Side-chain substitutions in a minibinder against a FlgN family protein

The surface that the binder covers is a largely helical face of a FlgN family protein from unclassified Gammaproteobacteria, where leucines and alanines lie among charged and polar side chains. The binder is a 93-residue minibinder that meets this face with its second and third helices. All structures and outcomes described here come from computation, and none has been measured in an experiment.

Target sequence: MHDANTLKAPFRATLEASLAELRVLRDILLEEQRALSGGDAASLEQAVRQKNDCLAQLEHSVRAREQMLQQVGLPGGLGGAERFVSQHFAPDELAETWHELLTLSREVAELNDHNGKLALAGERHARQALGILTGRPASPDTYSPRPGGSVAGGHSLGKC

Starting binder sequence: MSEEELRKKKLEELKKAYERFEEIYEILKNIDYEDEEDKKIMKNLDAVAFWVRYAYGNIENSGKFNEESYKELKFSINLAIKFMEEFLEELKK

In the starting model, binder Phe50 and Tyr54 lie against the patch around target Leu36 and Leu44, and binder Trp51 rests on target Glu123 and Ala126. Binder Ile41, Asn44, Leu45, Val48, Leu79 and Phe83 cover the stretch from target Ala129 to Thr134. Each variant is made from the best design so far and compared with it.

With p.Trp51Arg, predicted binding is much weaker. The binder's tryptophan in helix 2 lies against target Glu123 and Ala126, whereas the arginine variant cannot be placed on the target with confidence. Although arginine could in principle pair with the glutamate, the result suggests that this site needs a broad, nonpolar ring more than a complementary charge.

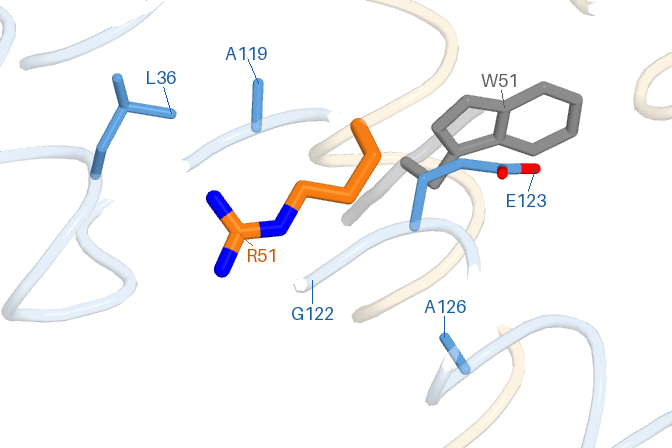
The site of p.Trp51Arg near target Glu123 and Ala126, with the old side chain in gray, the new one in orange and target residues in blue. Throughout, dashed lines are the polar contacts of just the one model drawn; some don't hold up in repeat predictions, and the text doesn't count them.

The variant p.Val48Phe/p.Asn61Glu/p.Glu72Thr is computed to be unfavorable. In binder helix 2, the larger Phe48 keeps target Leu130 but trades Ala129 for Ala126 and Arg127, while Glu61 keeps target Asn52 and loses Arg49. In helix 3, Thr72 gives up a salt bridge to target Arg127. The binder repositions, bringing its Trp51 against target Leu36, Ala119 and Gly122. The phenylalanine may be too bulky, but its effect cannot be separated from the others.

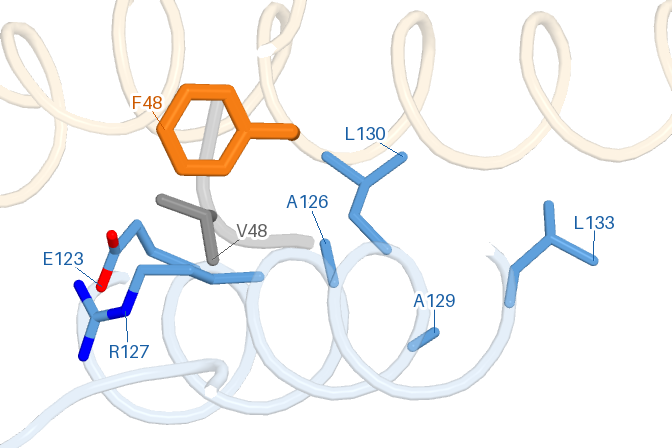
The p.Val48Phe site with target Ala126, Arg127, Ala129 and Leu130.

The single substitution p.Asn61Tyr makes predicted binding stronger. The asparagine in binder helix 2 touches target Arg49 and Asn52, and the tyrosine retains both while reaching target Val48. As the binder settles differently, its Asn58 forms a hydrogen bond to target Lys51 and its Lys64 a salt bridge to target Glu59. The gain plausibly reflects both the flat ring, which suits the side of an arginine, and these new polar pairs. This variant becomes the best design so far.

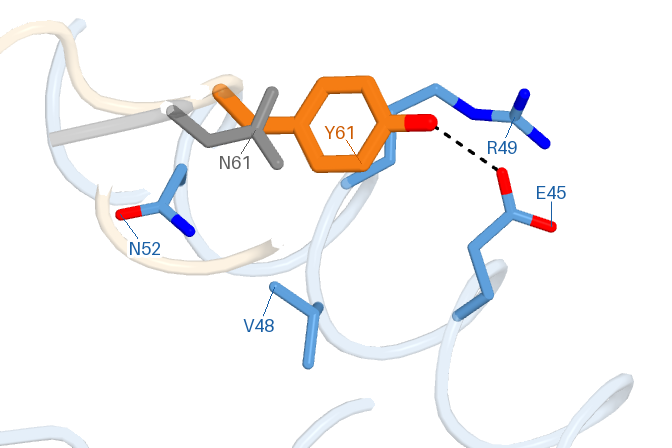
The p.Asn61Tyr site with target Val48, Arg49 and Asn52.

Predicted binding is essentially unchanged by p.Lys64Trp. This binder loop position exchanges its salt bridge to target Glu59 for contact with target Gly154. Elsewhere, binder Leu79 reaches target Arg136, and binder Glu72 no longer sits close to the like charge of target Glu123. Either the changes offset one another or the salt bridge contributes little. Lys64 is retained.

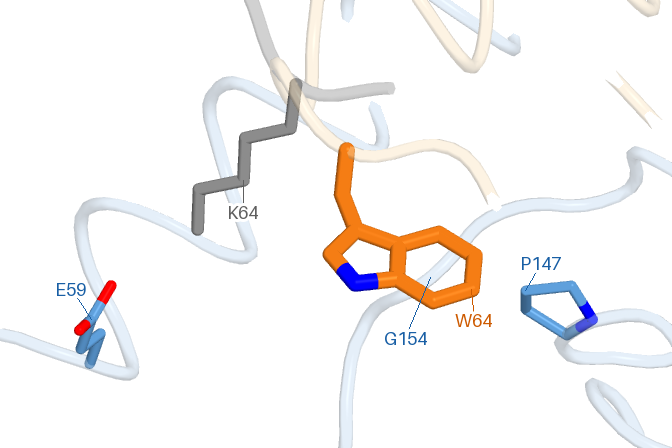
The p.Lys64Trp site with target Glu59, Pro147 and Gly154.

For p.Ala80Gly, the computed outcome is neutral. Alanine and glycine at this position in binder helix 3 both only graze target Leu130, so the methyl group appears to add little to the interface. The substitution is not carried forward.

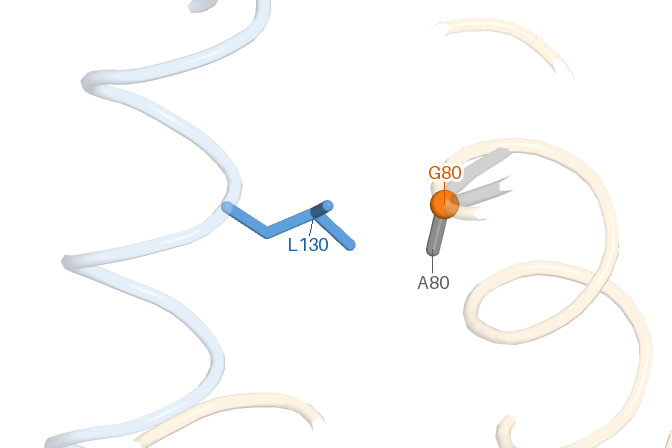
The p.Ala80Gly site beside target Leu130.

The combination p.Phe50Asp/p.Lys64Arg/p.Ser69Ala is computed to be strongly unfavorable. Binder Phe50 spans target Leu36, Gly39, Asp40, Ala41 and Leu44, of which the aspartate keeps only Gly39. Binder Arg64 loses the salt bridge to target Glu59, and binder Asn58 its bond to target Lys51. New contacts near the target's C terminus, including binder Ala69 with target Val151, do not compensate. Position 64 has already tolerated losing its salt bridge, so the likeliest cause is a short, charged group replacing a ring on a mostly nonpolar patch.

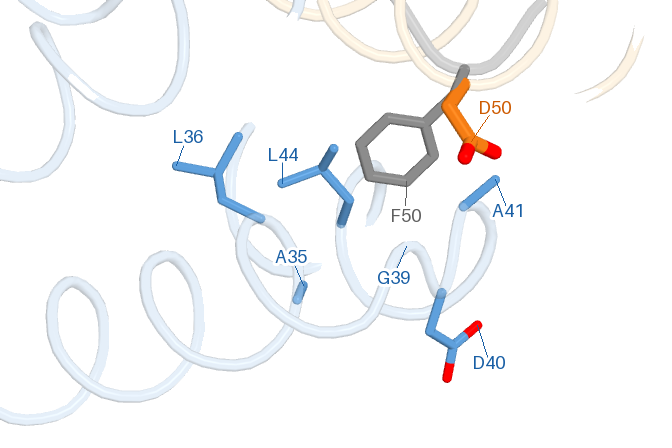
The p.Phe50Asp site with target Leu36, Gly39, Asp40, Ala41 and Leu44.

Predicted binding falls sharply with p.Leu45Trp/p.Phe50Met/p.Tyr54Ile, all in binder helix 2. Trp45 still touches target Leu133, and Met50 keeps most of the phenylalanine's contacts. The larger change is at binder position 54, where tyrosine hydrogen-bonds to target Glu32 and lies against Leu36, Leu44, Val48 and Ala119. Isoleucine retains only Leu44 of these and picks up target Ala152. The binder also moves, breaking its polar links to target Lys51 and Glu59. Loss of the tyrosine's reach and hydroxyl is a reasonable explanation, though it is not isolated.

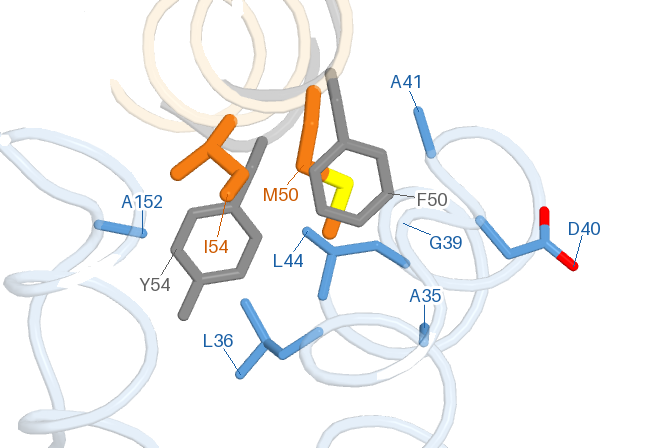
The p.Phe50Met/p.Tyr54Ile sites with target Leu36, Ala41, Leu44 and Ala152.

The variant p.Phe50Tyr/p.Glu72Val/p.Ser76Thr gives much weaker predicted binding. Binder Tyr50 hydrogen-bonds to the backbone of target Gly38 and Gly39 but leaves target Leu36, Ala41 and Leu44, and the binding geometry changes. In binder helix 3, Val72 loses the salt bridge to target Arg127, while Thr76, like the serine, only brushes target Leu130. The added hydroxyl may draw the ring away from the nonpolar surface, although the lost salt bridge could also contribute.

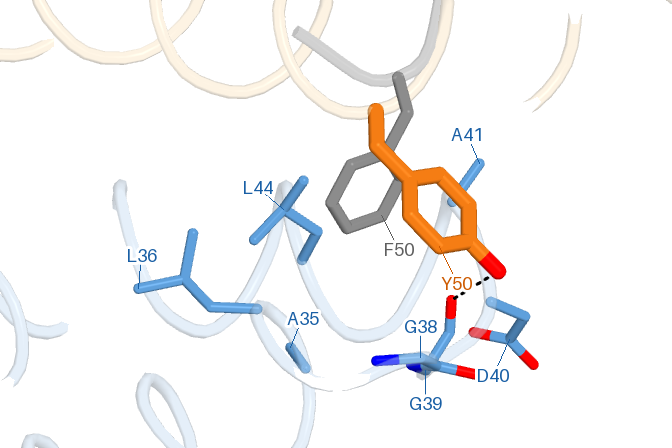
The p.Phe50Tyr site with target Leu36, Gly38, Gly39 and Leu44.

Predicted binding is stronger with p.Glu68Lys/p.Glu72Thr/p.Leu79Glu, all in binder helix 3. Lys68 only skims target Ser144, where the glutamate had no persistent partner. Thr72 replaces the salt bridge to target Arg127 with close packing and removes a negative charge from beside target Glu123. Glu79 loses the leucine's contact with target Thr134, but stays against Leu130 and gains a salt bridge to Arg136. Better charge matching in the adjusted pose is a plausible reason, though no single substitution can be credited, and Thr72 also appeared in an unfavorable variant. All three are carried forward in the new best design so far.

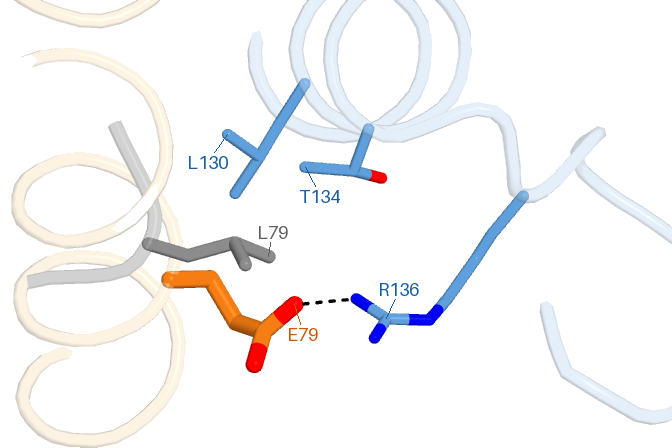
The p.Leu79Glu site with target Leu130, Thr134 and Arg136.

The variant p.Phe50Leu/p.Trp51Phe/p.Ser62Gly weakens predicted binding. Binder Leu50 keeps target Gly39, Ala41 and Leu44 but loses Leu36 and Asp40, and binder Phe51 keeps target Glu123 and Ala126 but loses Gly122. Binder position 62 remains marginal to target Asn52. A small rearrangement brings binder Arg53 against target Ala41. The smaller side chains at 50 and 51 probably preserve the right chemistry while covering too little surface.

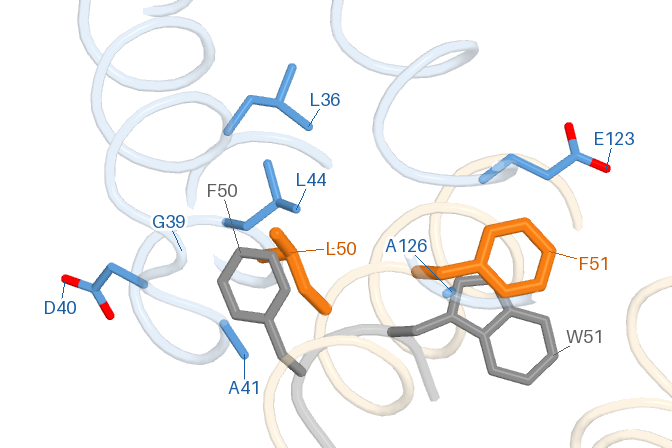
The p.Phe50Leu/p.Trp51Phe sites with target Leu36, Leu44, Glu123 and Ala126.

A large loss of predicted binding follows p.Asn44Asp/p.Tyr61Ile/p.Ser76Asn. Binder Asp44 keeps target Ala129 and Leu133. Binder Ile61 still meets target Arg49 and Asn52, also touches target Val48, and makes a backbone hydrogen bond with Asn52. Binder Ser76, which in the best design so far hydrogen-bonds to target Arg127, becomes an asparagine resting on target Leu130. With the binder displaced, its Tyr54 loses packing against target Glu32 and its Asn58 loses the bond to target Lys51. The damage may lie in these lost interactions, since position 61 itself remains well engaged.

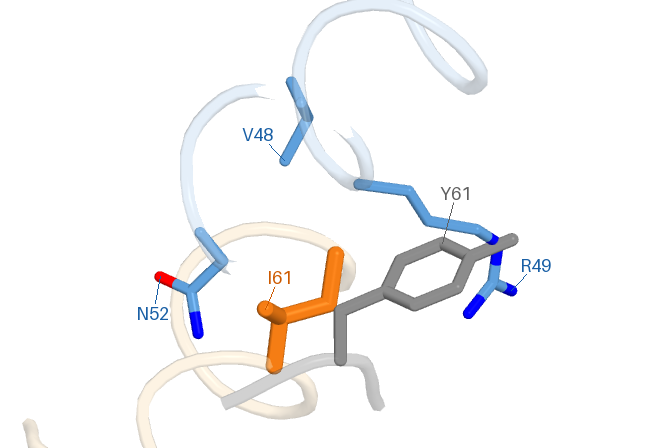
The p.Tyr61Ile site with target Val48, Arg49 and Asn52.

On its own, p.Asn58Ser is computed to be unfavorable. The asparagine in binder helix 2 hydrogen-bonds to target Lys51, whereas the serine makes only glancing contact with target Val48. Binder Tyr54 also loses its packing against target Glu32. Serine is probably too short to reach the lysine, which suggests that this polar contact helps seat the helix.

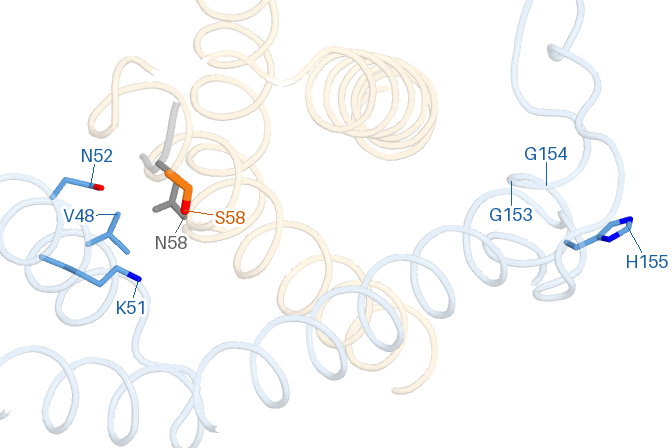
The p.Asn58Ser site with target Val48, Lys51 and Asn52.

The variant p.Asn44Asp/p.Ala55Ser/p.Phe83Arg leaves predicted binding about where it was. Binder Asp44 again keeps target Ala129 and Leu133, and binder Ser55 loses only a faint contact with target Val151. Binder Arg83 lies against target Leu133 as the phenylalanine did and adds a hydrogen bond to its backbone, so a long aliphatic stem can apparently stand in for the ring. The result also makes Asp44 an unlikely main cause of the earlier loss. None of these substitutions is kept.

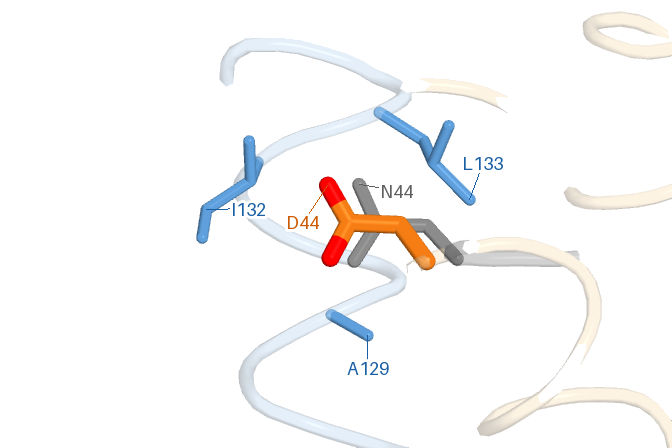
The p.Asn44Asp site with target Ala129, Ile132 and Leu133.

With p.Val48Glu/p.Asn66Thr/p.Phe75Glu, predicted binding is far weaker. Binder Val48 sits against target Ala129 and Leu130, but the glutamate leaves them and lies near the like charge of target Glu123. Binder Thr66 and Glu75 lose only slight contacts with target Ser150 and Arg127, respectively. The binder slides, separating its Leu45 from target Leu133, its Trp51 from target Ala126 and its Glu79 from target Leu130, despite some new packing elsewhere. A charge at the nonpolar position 48 is the most likely cause.

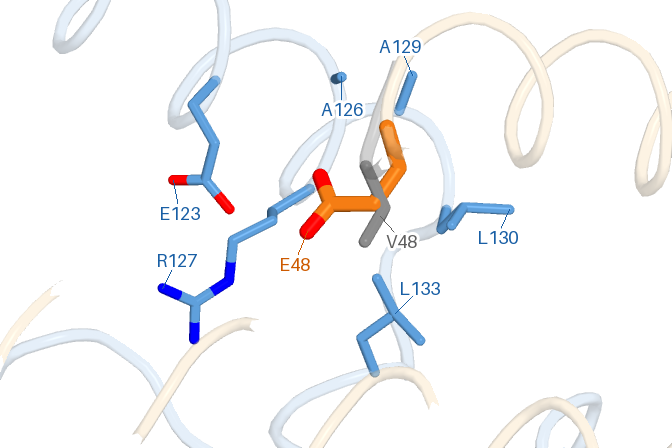
The p.Val48Glu site with target Glu123, Ala129 and Leu130.

The set p.Asn44Trp/p.Val48Ala/p.Phe50Arg is computed to be highly unfavorable. No reliable bound arrangement emerges, so the new contacts are unknown. The substitutions in binder helix 2 add bulk beside target Ala129 and Leu133, shrink the side chain facing target Leu130, and put a charge on the patch around target Leu36 and Leu44. Any of these could contribute.

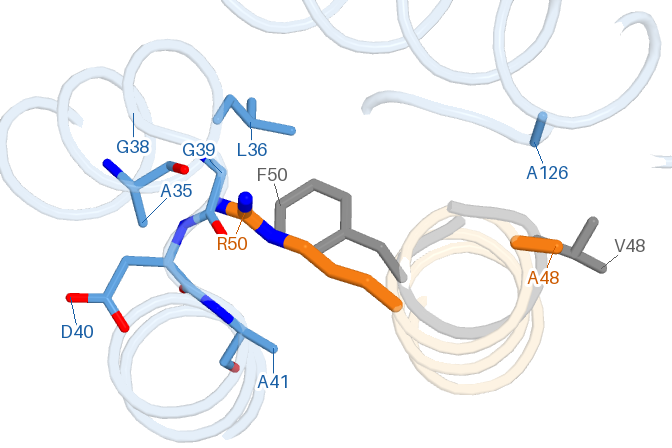
The p.Phe50Arg/p.Val48Ala sites, overlaid on the earlier design's pose, with target Leu36, Gly39, Asp40 and Ala126.

The substitution p.Phe75Gln has no appreciable effect on predicted binding and is not adopted. The phenylalanine in binder helix 3 only brushes target Arg127, and the glutamine has no lasting partner. This ring appears peripheral, which supports position 48 as the main problem in the variant that combined Glu48 with Glu75.

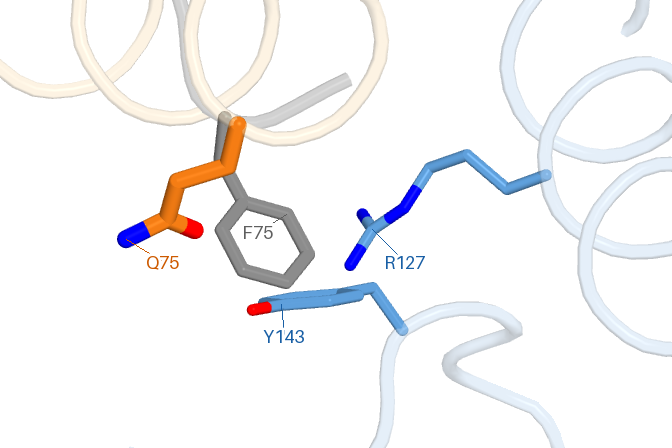
The p.Phe75Gln site with target Arg127 and Tyr143.

Predicted binding drops steeply with p.Tyr54Ser/p.Asn58Asp/p.Lys68Tyr. The complex is too uncertain for new contacts to be assigned. Binder Ser54 lacks the ring that linked target Glu32, Leu36, Leu44, Val48 and Ala119, and binder Asp58 alters the partner of target Lys51. Binder Lys68 had only a marginal contact with target Ser144. The missing tyrosine is the leading suspect, in keeping with the Ile54 variant.

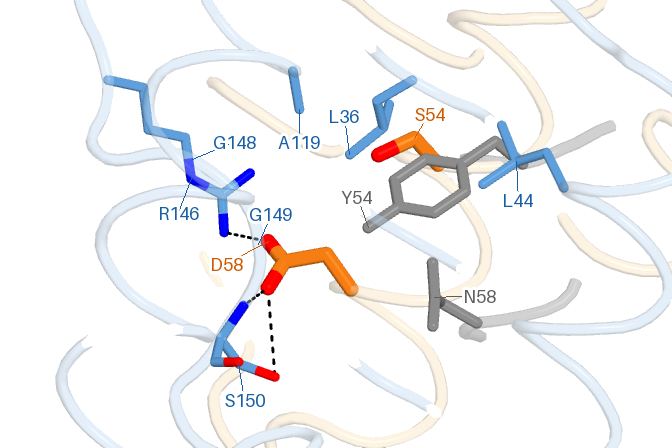
The p.Tyr54Ser/p.Asn58Asp sites with target Leu36, Leu44, Ala119 and Ser150.

The substitution p.Ile41Val is computed to make little difference. Both side chains in binder helix 2 rest against target Leu133, so the extra carbon of isoleucine seems dispensable. Ile41 stays in place.

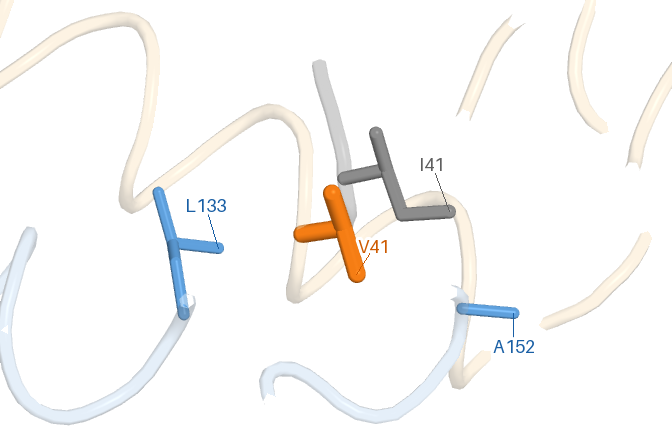
The p.Ile41Val site with target Leu133 and Ala152.

The best design overall is p.Asn61Tyr/p.Glu68Lys/p.Glu72Thr/p.Leu79Glu. Its predicted binding is much stronger than that of the starting design, and its interface is modelled with confidence.

Final binder sequence: MSEEELRKKKLEELKKAYERFEEIYEILKNIDYEDEEDKKIMKNLDAVAFWVRYAYGNIEYSGKFNEKSYKTLKFSINEAIKFMEEFLEELKK

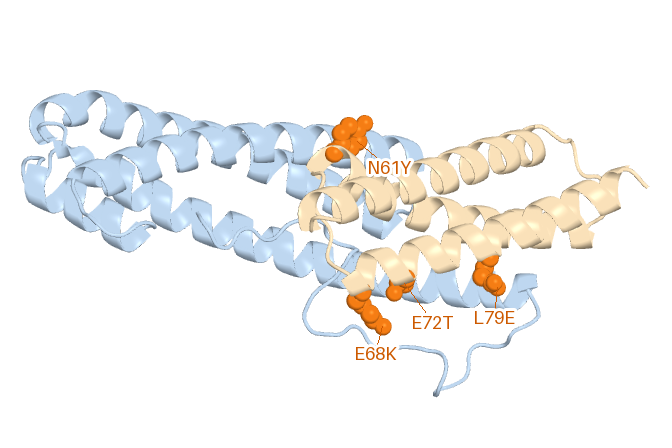
The final complex, with the target in pale blue, the binder in pale orange and the side chains that differ from the start as orange spheres.

Against this target, the predictions favor an aromatic core on binder helix 2: Phe50 on target Leu36 and Leu44, Trp51 on target Gly122, Glu123 and Ala126, and Tyr54 across the nonpolar patch with its hydroxyl at target Glu32. A compact, nonpolar Val48 suits target Ala129 and Leu130. Farther along the helix, they favor an asparagine at 58 that reaches target Lys51 and a tyrosine at 61 against target Arg49 and Asn52. The evidence is most direct for binder positions 51, 58 and 61, which were each changed alone.

On binder helix 3, the favored arrangement has neutral Thr72 and Ser76 at target Arg127, with Glu79 paired to target Arg136, although these are supported only in combination. Binder positions 41, 44, 55, 64, 75, 80 and 83 each accept at least one substitution with little computed effect. The predictions argue against charges at binder positions 48, 50 and 51, smaller side chains at 50, 51, 54 and 58, and any exchange of the core's nonpolar contacts for hydrogen bonds at its edge.